Researcher: The target is the flagellar protein FlbT from Rhodobacterales: MALRLTLKPNEKIVVNGCVIRNADRRQLLTIENHADIVRGVDLLDESEAGTPVKNVYYFIQSCLLRPDIRDELVPVIQKDLAKLVPIFHEEIGGHIFEAANHVSGRDFYKAMRALRPLIKYEARLLEMLQSKDAETTAAE

The starting nanobody, numbered sequentially along its chain, is: QLQLVESGGGLVQAGGSMRLSCAASGSMTGESMGWHRQAPGKQRELVAAIHNNFTLYDDSVKGRFTISRDNTKNTVYLQMNSLKVEDTAVYYCARNNLITGIADYWGQGTQVTVSS

A model of the two together, with the target as the first chain:
């Protein structure tokens, strides 16, 4: 199945672990067969990895992009994922177990995908905890 | 701008121990930091790196060297045990990037000399 991608100027994407950087103009690409694709919005810079979920996501991203450190990083990732389990209720926590299973199978692309909903949930929790005048909580 | 100053180097006998310190002029929280070394006539090489709870070591120093950090003192340490003559080099502290391996904000370096 073909996939059509519009790339922003200077956007990075990852295709089957290969980092591709777009030039300074908007481009349309067609990916004509299957590939594991990570869009630029789903890539973290090191400076953006300041929360527990984002830190482990960044370590998994590092495993995808830098195979030479996987053996050193995987045990750390699994320990960090285990530390996240008691923080989140069972329904949301399923994403953590899914990510841990994919890390064990060395499928870092699927592990990143499993954690994306948790990143969004963590952001909502942090925003809610910082507000004194409680506003409508949409993520519960 | 981040400034790094190494200290703790000197002369030590083979089999001995030494601890290097790297003082940073500002907060290192969230930064990846590394120790590098350059022996005479050789290229500068990564010895150890630390990013949050992740540490990475060159194979030649695994089990002998330990990198650590104290964010309240803005200091990175390198504990070097069971030193060998081959460890003789100028040791540099730097800020690293985990994915790219690029290092910047190099310190001036501290000499470590291991005598037989």
């Amino acid at each position: 199945m073909a996939l059509r991608l519009t790339l922003k100027p200077n956007e990075k994407i990852v295709v089957n672990g290969c980092v591709i950087r777009n030039a300074d103009r908007r481009q349309l690409l067609t990916i004509e067969n299957h590939a594991d694709i990570v869009r630029g919005v789903d890539l973290l810079d090191e400076s953006e990895a300041g929360t527990p979920v984002k830190n482990v996501y960044y370590f998994i991203q590092s495993c995808l992009l830098r195979p030479d450190i996987r053996d050193e990083l995987v045990p750390v990732i699994q320990k960090d994922l285990a530390k996240l389990v008691p923080i989140f209720h069972e329904e949301i926590g399923g994403h953590i177990f899914e990510a841990a299973n994919h890390v064990s199978g060395r499928d870092f692309y699927k592990a990143m995908r499993a954690l994306r909903p948790l990143i969004k949930y963590e952001a909502r929790l942090l925003e809610m905890l910082q507000s004194k005048d409680a506003e409508t909580t949409a993520a519960e | 701008q981040l400034q790094l100053v190494e200290s703790g180097g000197g002369l030590v006998q083979a089999g001995g121990s030494m601890r290097l310190s790297c003082a940073a002029s500002g907060s290192m929280t969230g930064e990846s930091m590394g120790w590098h070394r350059q022996a005479p006539g050789k290229q500068r090489e990564l010895v150890a790196a630390i990013h949050n709870n992740f540490t990475l070591y060159d194979d030649s120093v695994k089990g002998r060297f330990t990198i650590s950090r104290d964010n309240t003192k803005n200091t990175v340490y390198l504990q070097m045990n069971s030193l060998k003559v081959e460890d003789t080099a100028v040791y540099y502290c730097a800020r690293n990037n985990l994915i790219t391996g690029i290092a910047d904000y190099w310190g001036q370096g501290t000499q470590v000399t291991v005598s037989s």

Modeller: All structures and changes in binding here are predictions, not measurements.

Researcher: With that nanobody as the template, what does L56→I in CDR2 do?

Modeller: It makes a far poorer predicted binder. The binder's L56 rests against target I69 and E72, whereas the isoleucine mutant cannot be placed reliably on the target. Both side chains are hydrophobic and the same size, so shape may be the issue: isoleucine branches closer to the backbone.

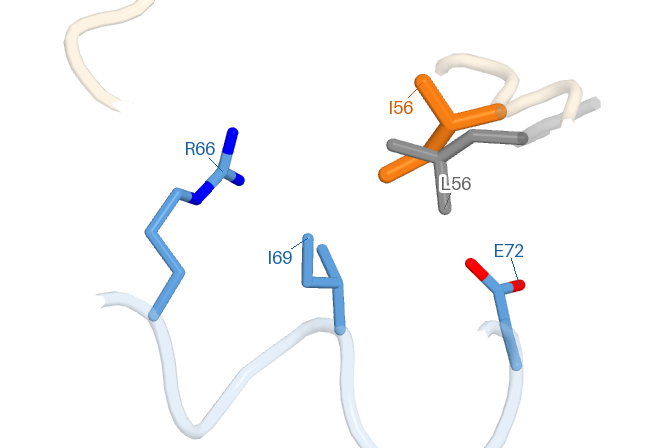
L56→I near target R66, I69 and E72, with the old side chain gray, the new one orange and target residues blue. The close-ups each come from a single predicted structure, whose polar contacts are dashed; the discussion ignores those that don't recur across predictions.

Researcher: What about N53→E, in the same loop?

Modeller: That mutant is a much poorer predicted binder. N53 hydrogen-bonds to target D80, and with glutamate no dependable complex emerges. A longer side chain that cannot donate that bond and carries a negative charge plausibly fits badly beside the aspartate.

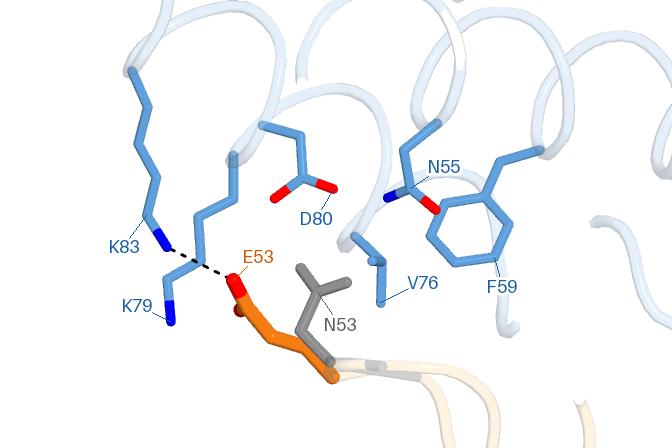
N53→E with target D80 and nearby V76, K79 and K83.

Researcher: How does N97→H in CDR3 fare?

Modeller: It is a far poorer predicted binder too. The template's N97 forms a hydrogen bond with target E46, but the mutant's position is uncertain. Histidine can also form hydrogen bonds, though its bulkier ring may not suit the geometry here.

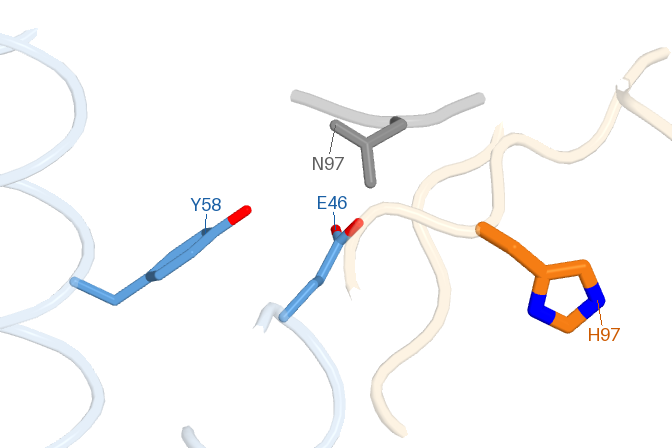
N97→H laid onto the template's pose, beside target E46 and Y58.

Researcher: Suppose both loops change, with H51→F/F54→V/I99→V?

Modeller: The result is a much poorer predicted binder, with no trustworthy placement. In the template, H51 hydrogen-bonds to target E46 and touches F59, F54 lies against target F59, E72 and L73, and I99 meets target Y58, S62 and L65. Phenylalanine cannot make histidine's hydrogen bond, and both valines offer less hydrophobic surface. Any of these swaps could be responsible.

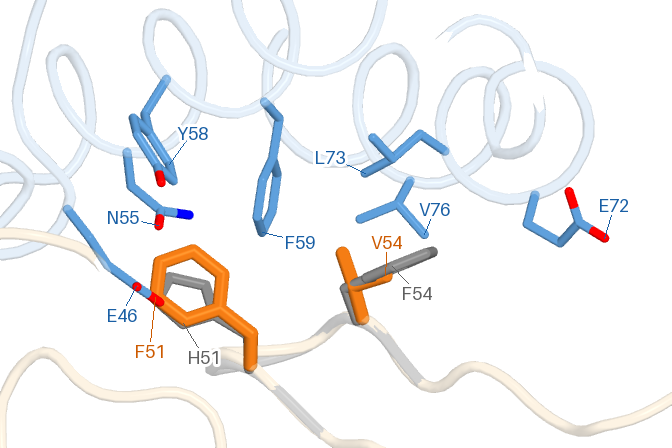
H51→F/F54→V laid onto the template's pose, among target E46, F59, E72 and L73.

Researcher: And N53→S/N97→H?

Modeller: Again a far poorer predicted binder. These swaps alter the binder's hydrogen-bond partners for target D80 and E46, and the new contacts cannot be read with confidence. N97→H was already very damaging alone, so this says little about the serine.

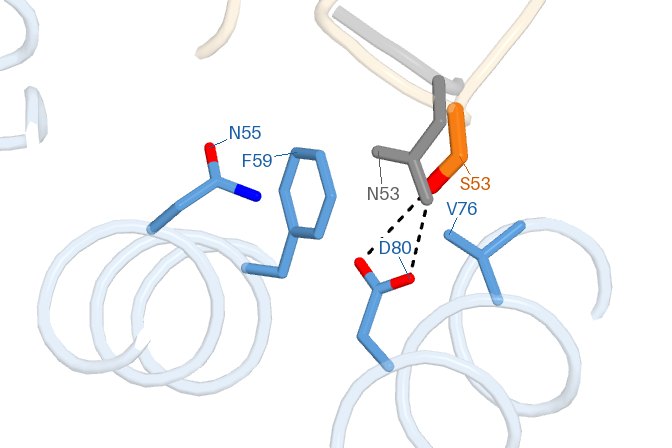
N53→S with target N55, F59, V76 and D80.

Researcher: Back at binder position 56, what comes of L56→H?

Modeller: A poorer predicted binder, though the drop is smaller than with isoleucine. Histidine keeps leucine's contact with target I69 and replaces the packing against E72 with a hydrogen bond. That bond apparently does not make up for leucine's nonpolar fit, perhaps because water competes for it. The starting nanobody remains the template.

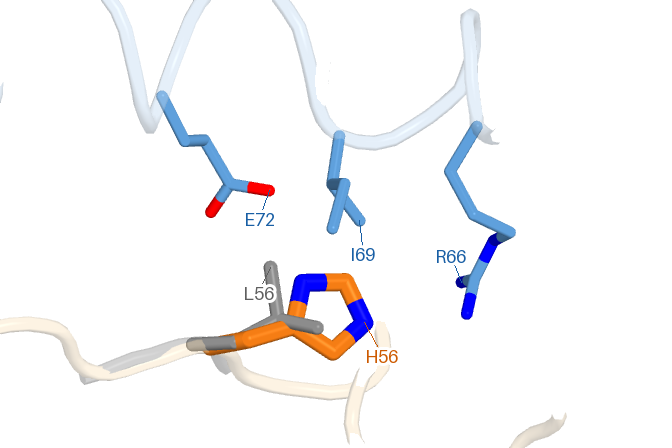
L56→H beside target R66, I69 and E72.

Researcher: What happens with N52→L in CDR2?

Modeller: This is a better predicted binder, and it becomes the template. N52 hydrogen-bonds to target N55, while leucine nestles against both N55 and F59 on a target helix. Covering that aromatic ring probably accounts for the gain. It comes even though the binder's H51 loses its hydrogen bond to target E46 and the binder's E31 now sits near that same acid. H51 also picks up contact with target Y58.

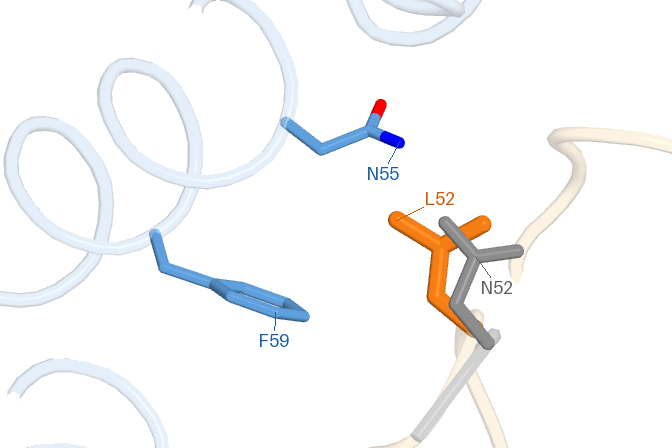
N52→L beside target N55 and F59.

Researcher: On that template, how does H51→A/N53→S do?

Modeller: It is a much poorer predicted binder, without a convincing bound arrangement. Alanine removes the ring that lies against target E46, Y58 and F59, and serine may be too short to reach target D80 as N53 does. The two effects cannot be separated.

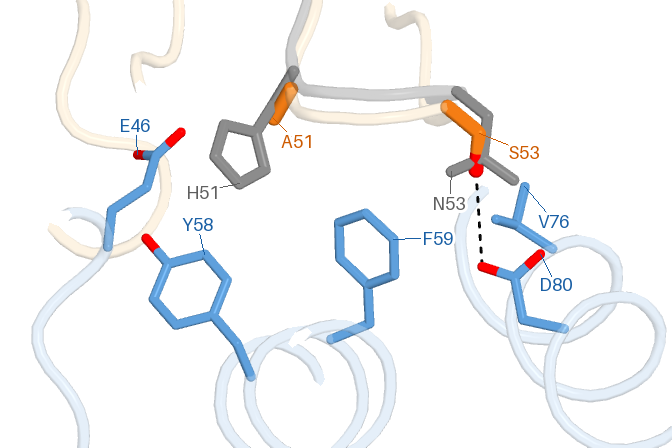
H51→A/N53→S with target E46, Y58, F59 and D80.

Researcher: What about G30→R/F54→W, which brings in CDR1?

Modeller: That pair gives a far poorer predicted binder, whose docking is unresolved. The binder's G30 only grazes target E46, while F54 sits among target F59, E72 and L73. Both swaps add bulk, so tryptophan may overfill its site, or arginine may disturb a loop that relies on glycine's flexibility.

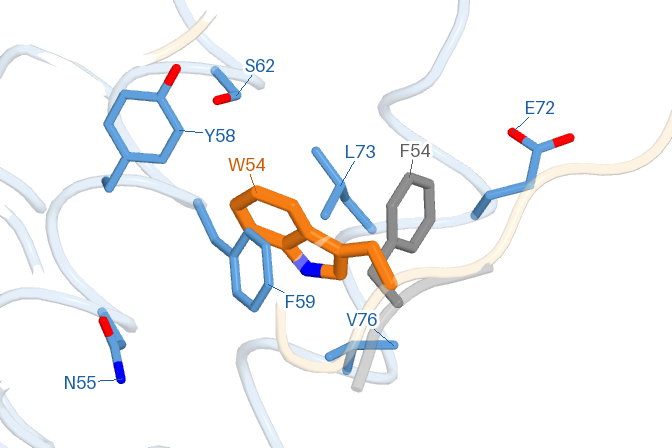
F54→W laid onto the template's pose, among target F59, E72, L73 and V76.

Researcher: And H51→R/L56→D/L98→D?

Modeller: This mutant is also a far poorer predicted binder, with no reliable fit. In CDR3, L98 lies against target Y58, F59, S62 and I69, and its backbone hydrogen-bonds to E46 and R66. Aspartate there would put a charge on a largely nonpolar patch, and at binder position 56 it would face target E72. Those seem likely costs, but the effect of arginine replacing H51 beside target E46 is hidden among them.

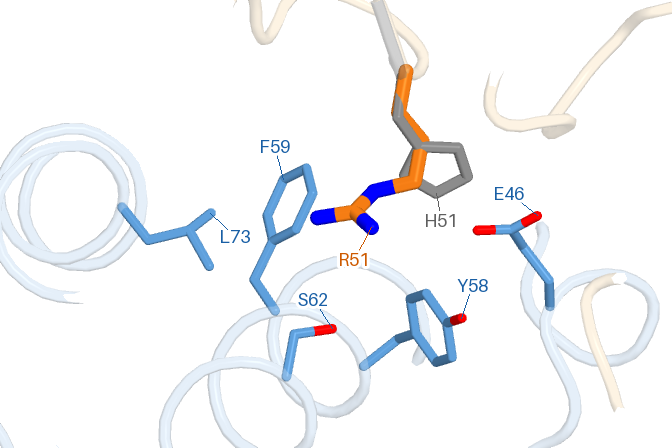
H51→R laid onto the template's pose, near target E46, Y58 and F59.

Researcher: How does H51→D/N53→V/F54→L, all in CDR2, compare?

Modeller: It is a much poorer predicted binder than the template. Its contacts are too uncertain to describe, but the old ones suggest possible reasons. Aspartate would sit beside the acidic target E46, valine cannot hydrogen-bond to target D80, and leucine takes away the aromatic ring next to target F59 and L73.

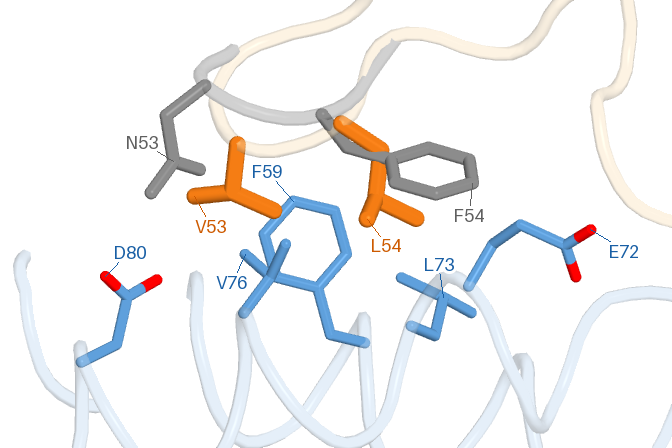
N53→V/F54→L laid onto the template's pose, with target F59, E72, L73 and D80.

Researcher: What does E31→L/H51→L/N53→D give?

Modeller: A predicted binder about as good as the template, which stays as it is. In CDR1, L31 removes a negative charge near target E46 and hardly contacts it. L51 keeps histidine's contacts with target Y58 and F59 but not E46, and D53 trades the hydrogen bond to target D80 for a like-charge encounter. Elsewhere, F54 reaches target I69 and L98 loses its backbone bond to target E46. Gains and losses may cancel, with one repulsion relieved and another introduced.

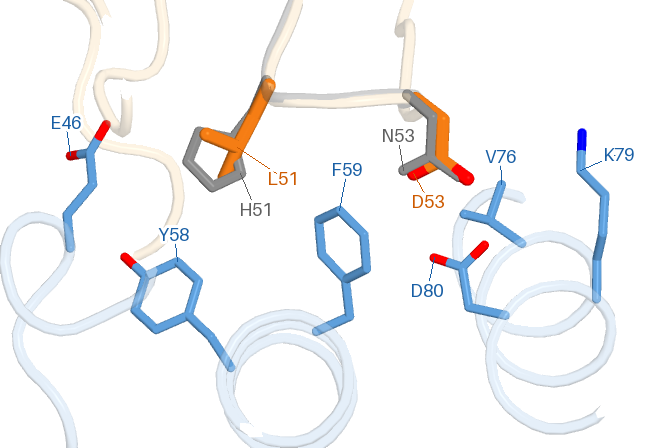
H51→L/N53→D with target E46, Y58, F59 and D80.

Researcher: And M28→I/N96→E/G101→N, across CDR1 and CDR3?

Modeller: Together they make a better predicted binder, and all three enter the template. G101 only brushes target R66, whereas asparagine settles against that loop residue. Binder position 28 has no lasting target contact before or after, and position 96 stays at the fringe of target E46. Meanwhile, the binder's S32 gains a hydrogen bond to target E46, F54 adds target I69, and H51 loses target Y58. The closer fit to R66 is a plausible contributor, but no swap is isolated.

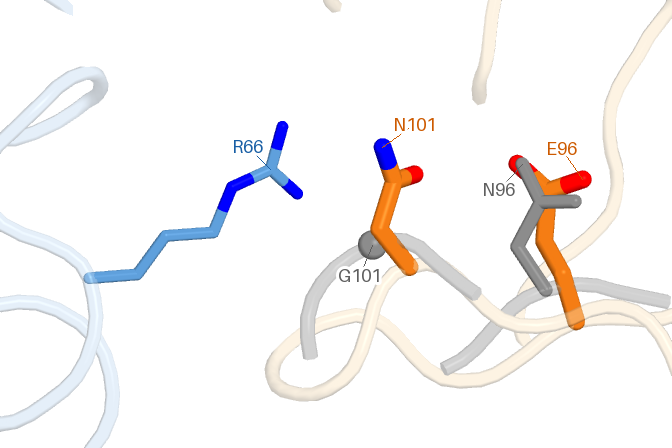
N96→E/G101→N with target R66.

Researcher: What does F54→L do by itself?

Modeller: It yields a far poorer predicted binder. F54 contacts target F59, I69, E72 and L73, but with leucine the nanobody shifts and that side chain meets target L126 instead. The binder's S32 loses its bond to target E46, and I99 parts from target Q61 and S62. This suggests that the phenyl ring helps anchor the whole nanobody in a way that a smaller aliphatic group cannot.

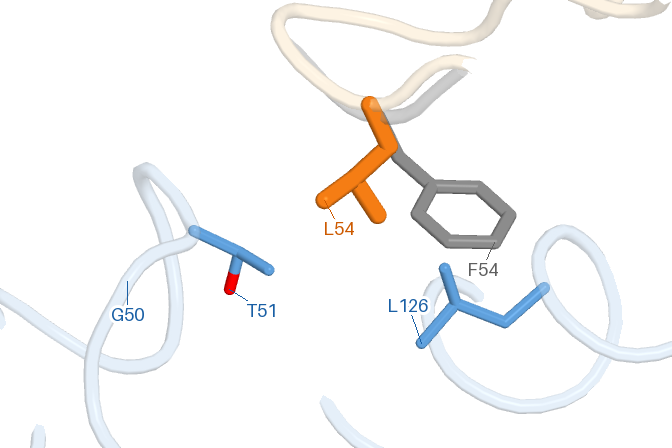
F54→L with the old binder laid onto the new pose, near target G50, T51 and L126.

Researcher: How about H51→K/N101→Q?

Modeller: That is a better predicted binder, and both swaps are kept. Lysine retains histidine's contacts with target E46 and F59, adds Y58, and forms a salt bridge with E46. Its hydrocarbon stem and charged tip seem well matched to aromatic rings beside an acid. Glutamine stays against target R66 and adds a hydrogen bond, perhaps through its longer reach.

Around target E46, the binder's N97 gains a hydrogen bond, S32 loses its bonding, and the like charge of E31 is no longer close. F54 also extends to target V76. Either swap, or both, could drive the improvement.

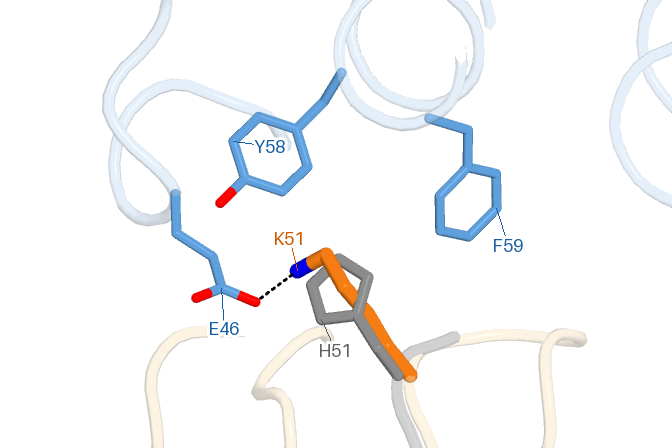
H51→K beside target E46, Y58 and F59.

Researcher: Which design ranks highest overall?

Modeller: The one carrying M28→I/H51→K/N52→L/N96→E/G101→Q, a far better predicted binder than the start. Its sequence is: QLQLVESGGGLVQAGGSMRLSCAASGSITGESMGWHRQAPGKQRELVAAIKLNFTLYDDSVKGRFTISRDNTKNTVYLQMNSLKVEDTAVYYCARENLITQIADYWGQGTQVTVSS

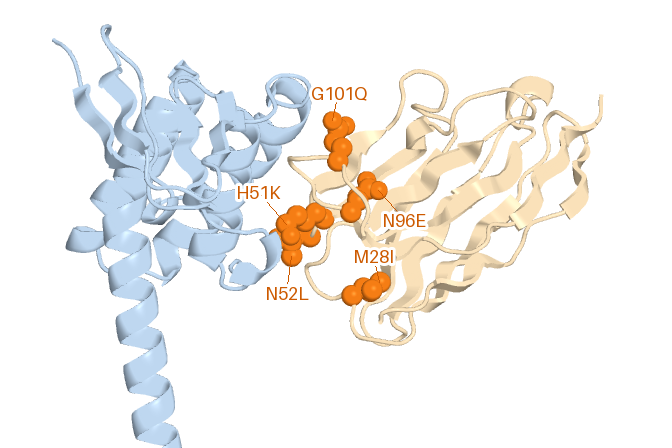
The whole final complex, with the target pale blue, the binder pale orange and side chains that differ from the start as orange spheres.

Researcher: So what does FlbT want from a binder?

Modeller: The predictions favor hydrophobic cover over the target's Y58, F59, L65, I69 and L73, supplied by CDR2 and CDR3. In the confidently modelled final complex, that comes from the binder's L52, F54, L56, L98 and I99. Single swaps support leucine over asparagine at 52, phenylalanine over leucine at 54, and leucine over isoleucine or histidine at 56, so shape appears to matter as well as hydrophobicity. The case for L98 and I99 rests mainly on their contacts.

Around that patch, they favor partners for the target's charges: K51 and N97 for target E46, N53 for target D80, framework K62 for target E72, and Q101 for target R66. The backbone of L98 also bonds to target E46 and R66. K51 and Q101 are supported as a pair.

They argue against resizing F54, replacing L56, or putting glutamate at 53 or histidine at 97. New acids facing the target's acids or its nonpolar patch look risky, although the shorter aspartate at 53 is tolerated in one combination. At binder positions 52 and 56, a well-fitting leucine is predicted to be worth more than a hydrogen bond.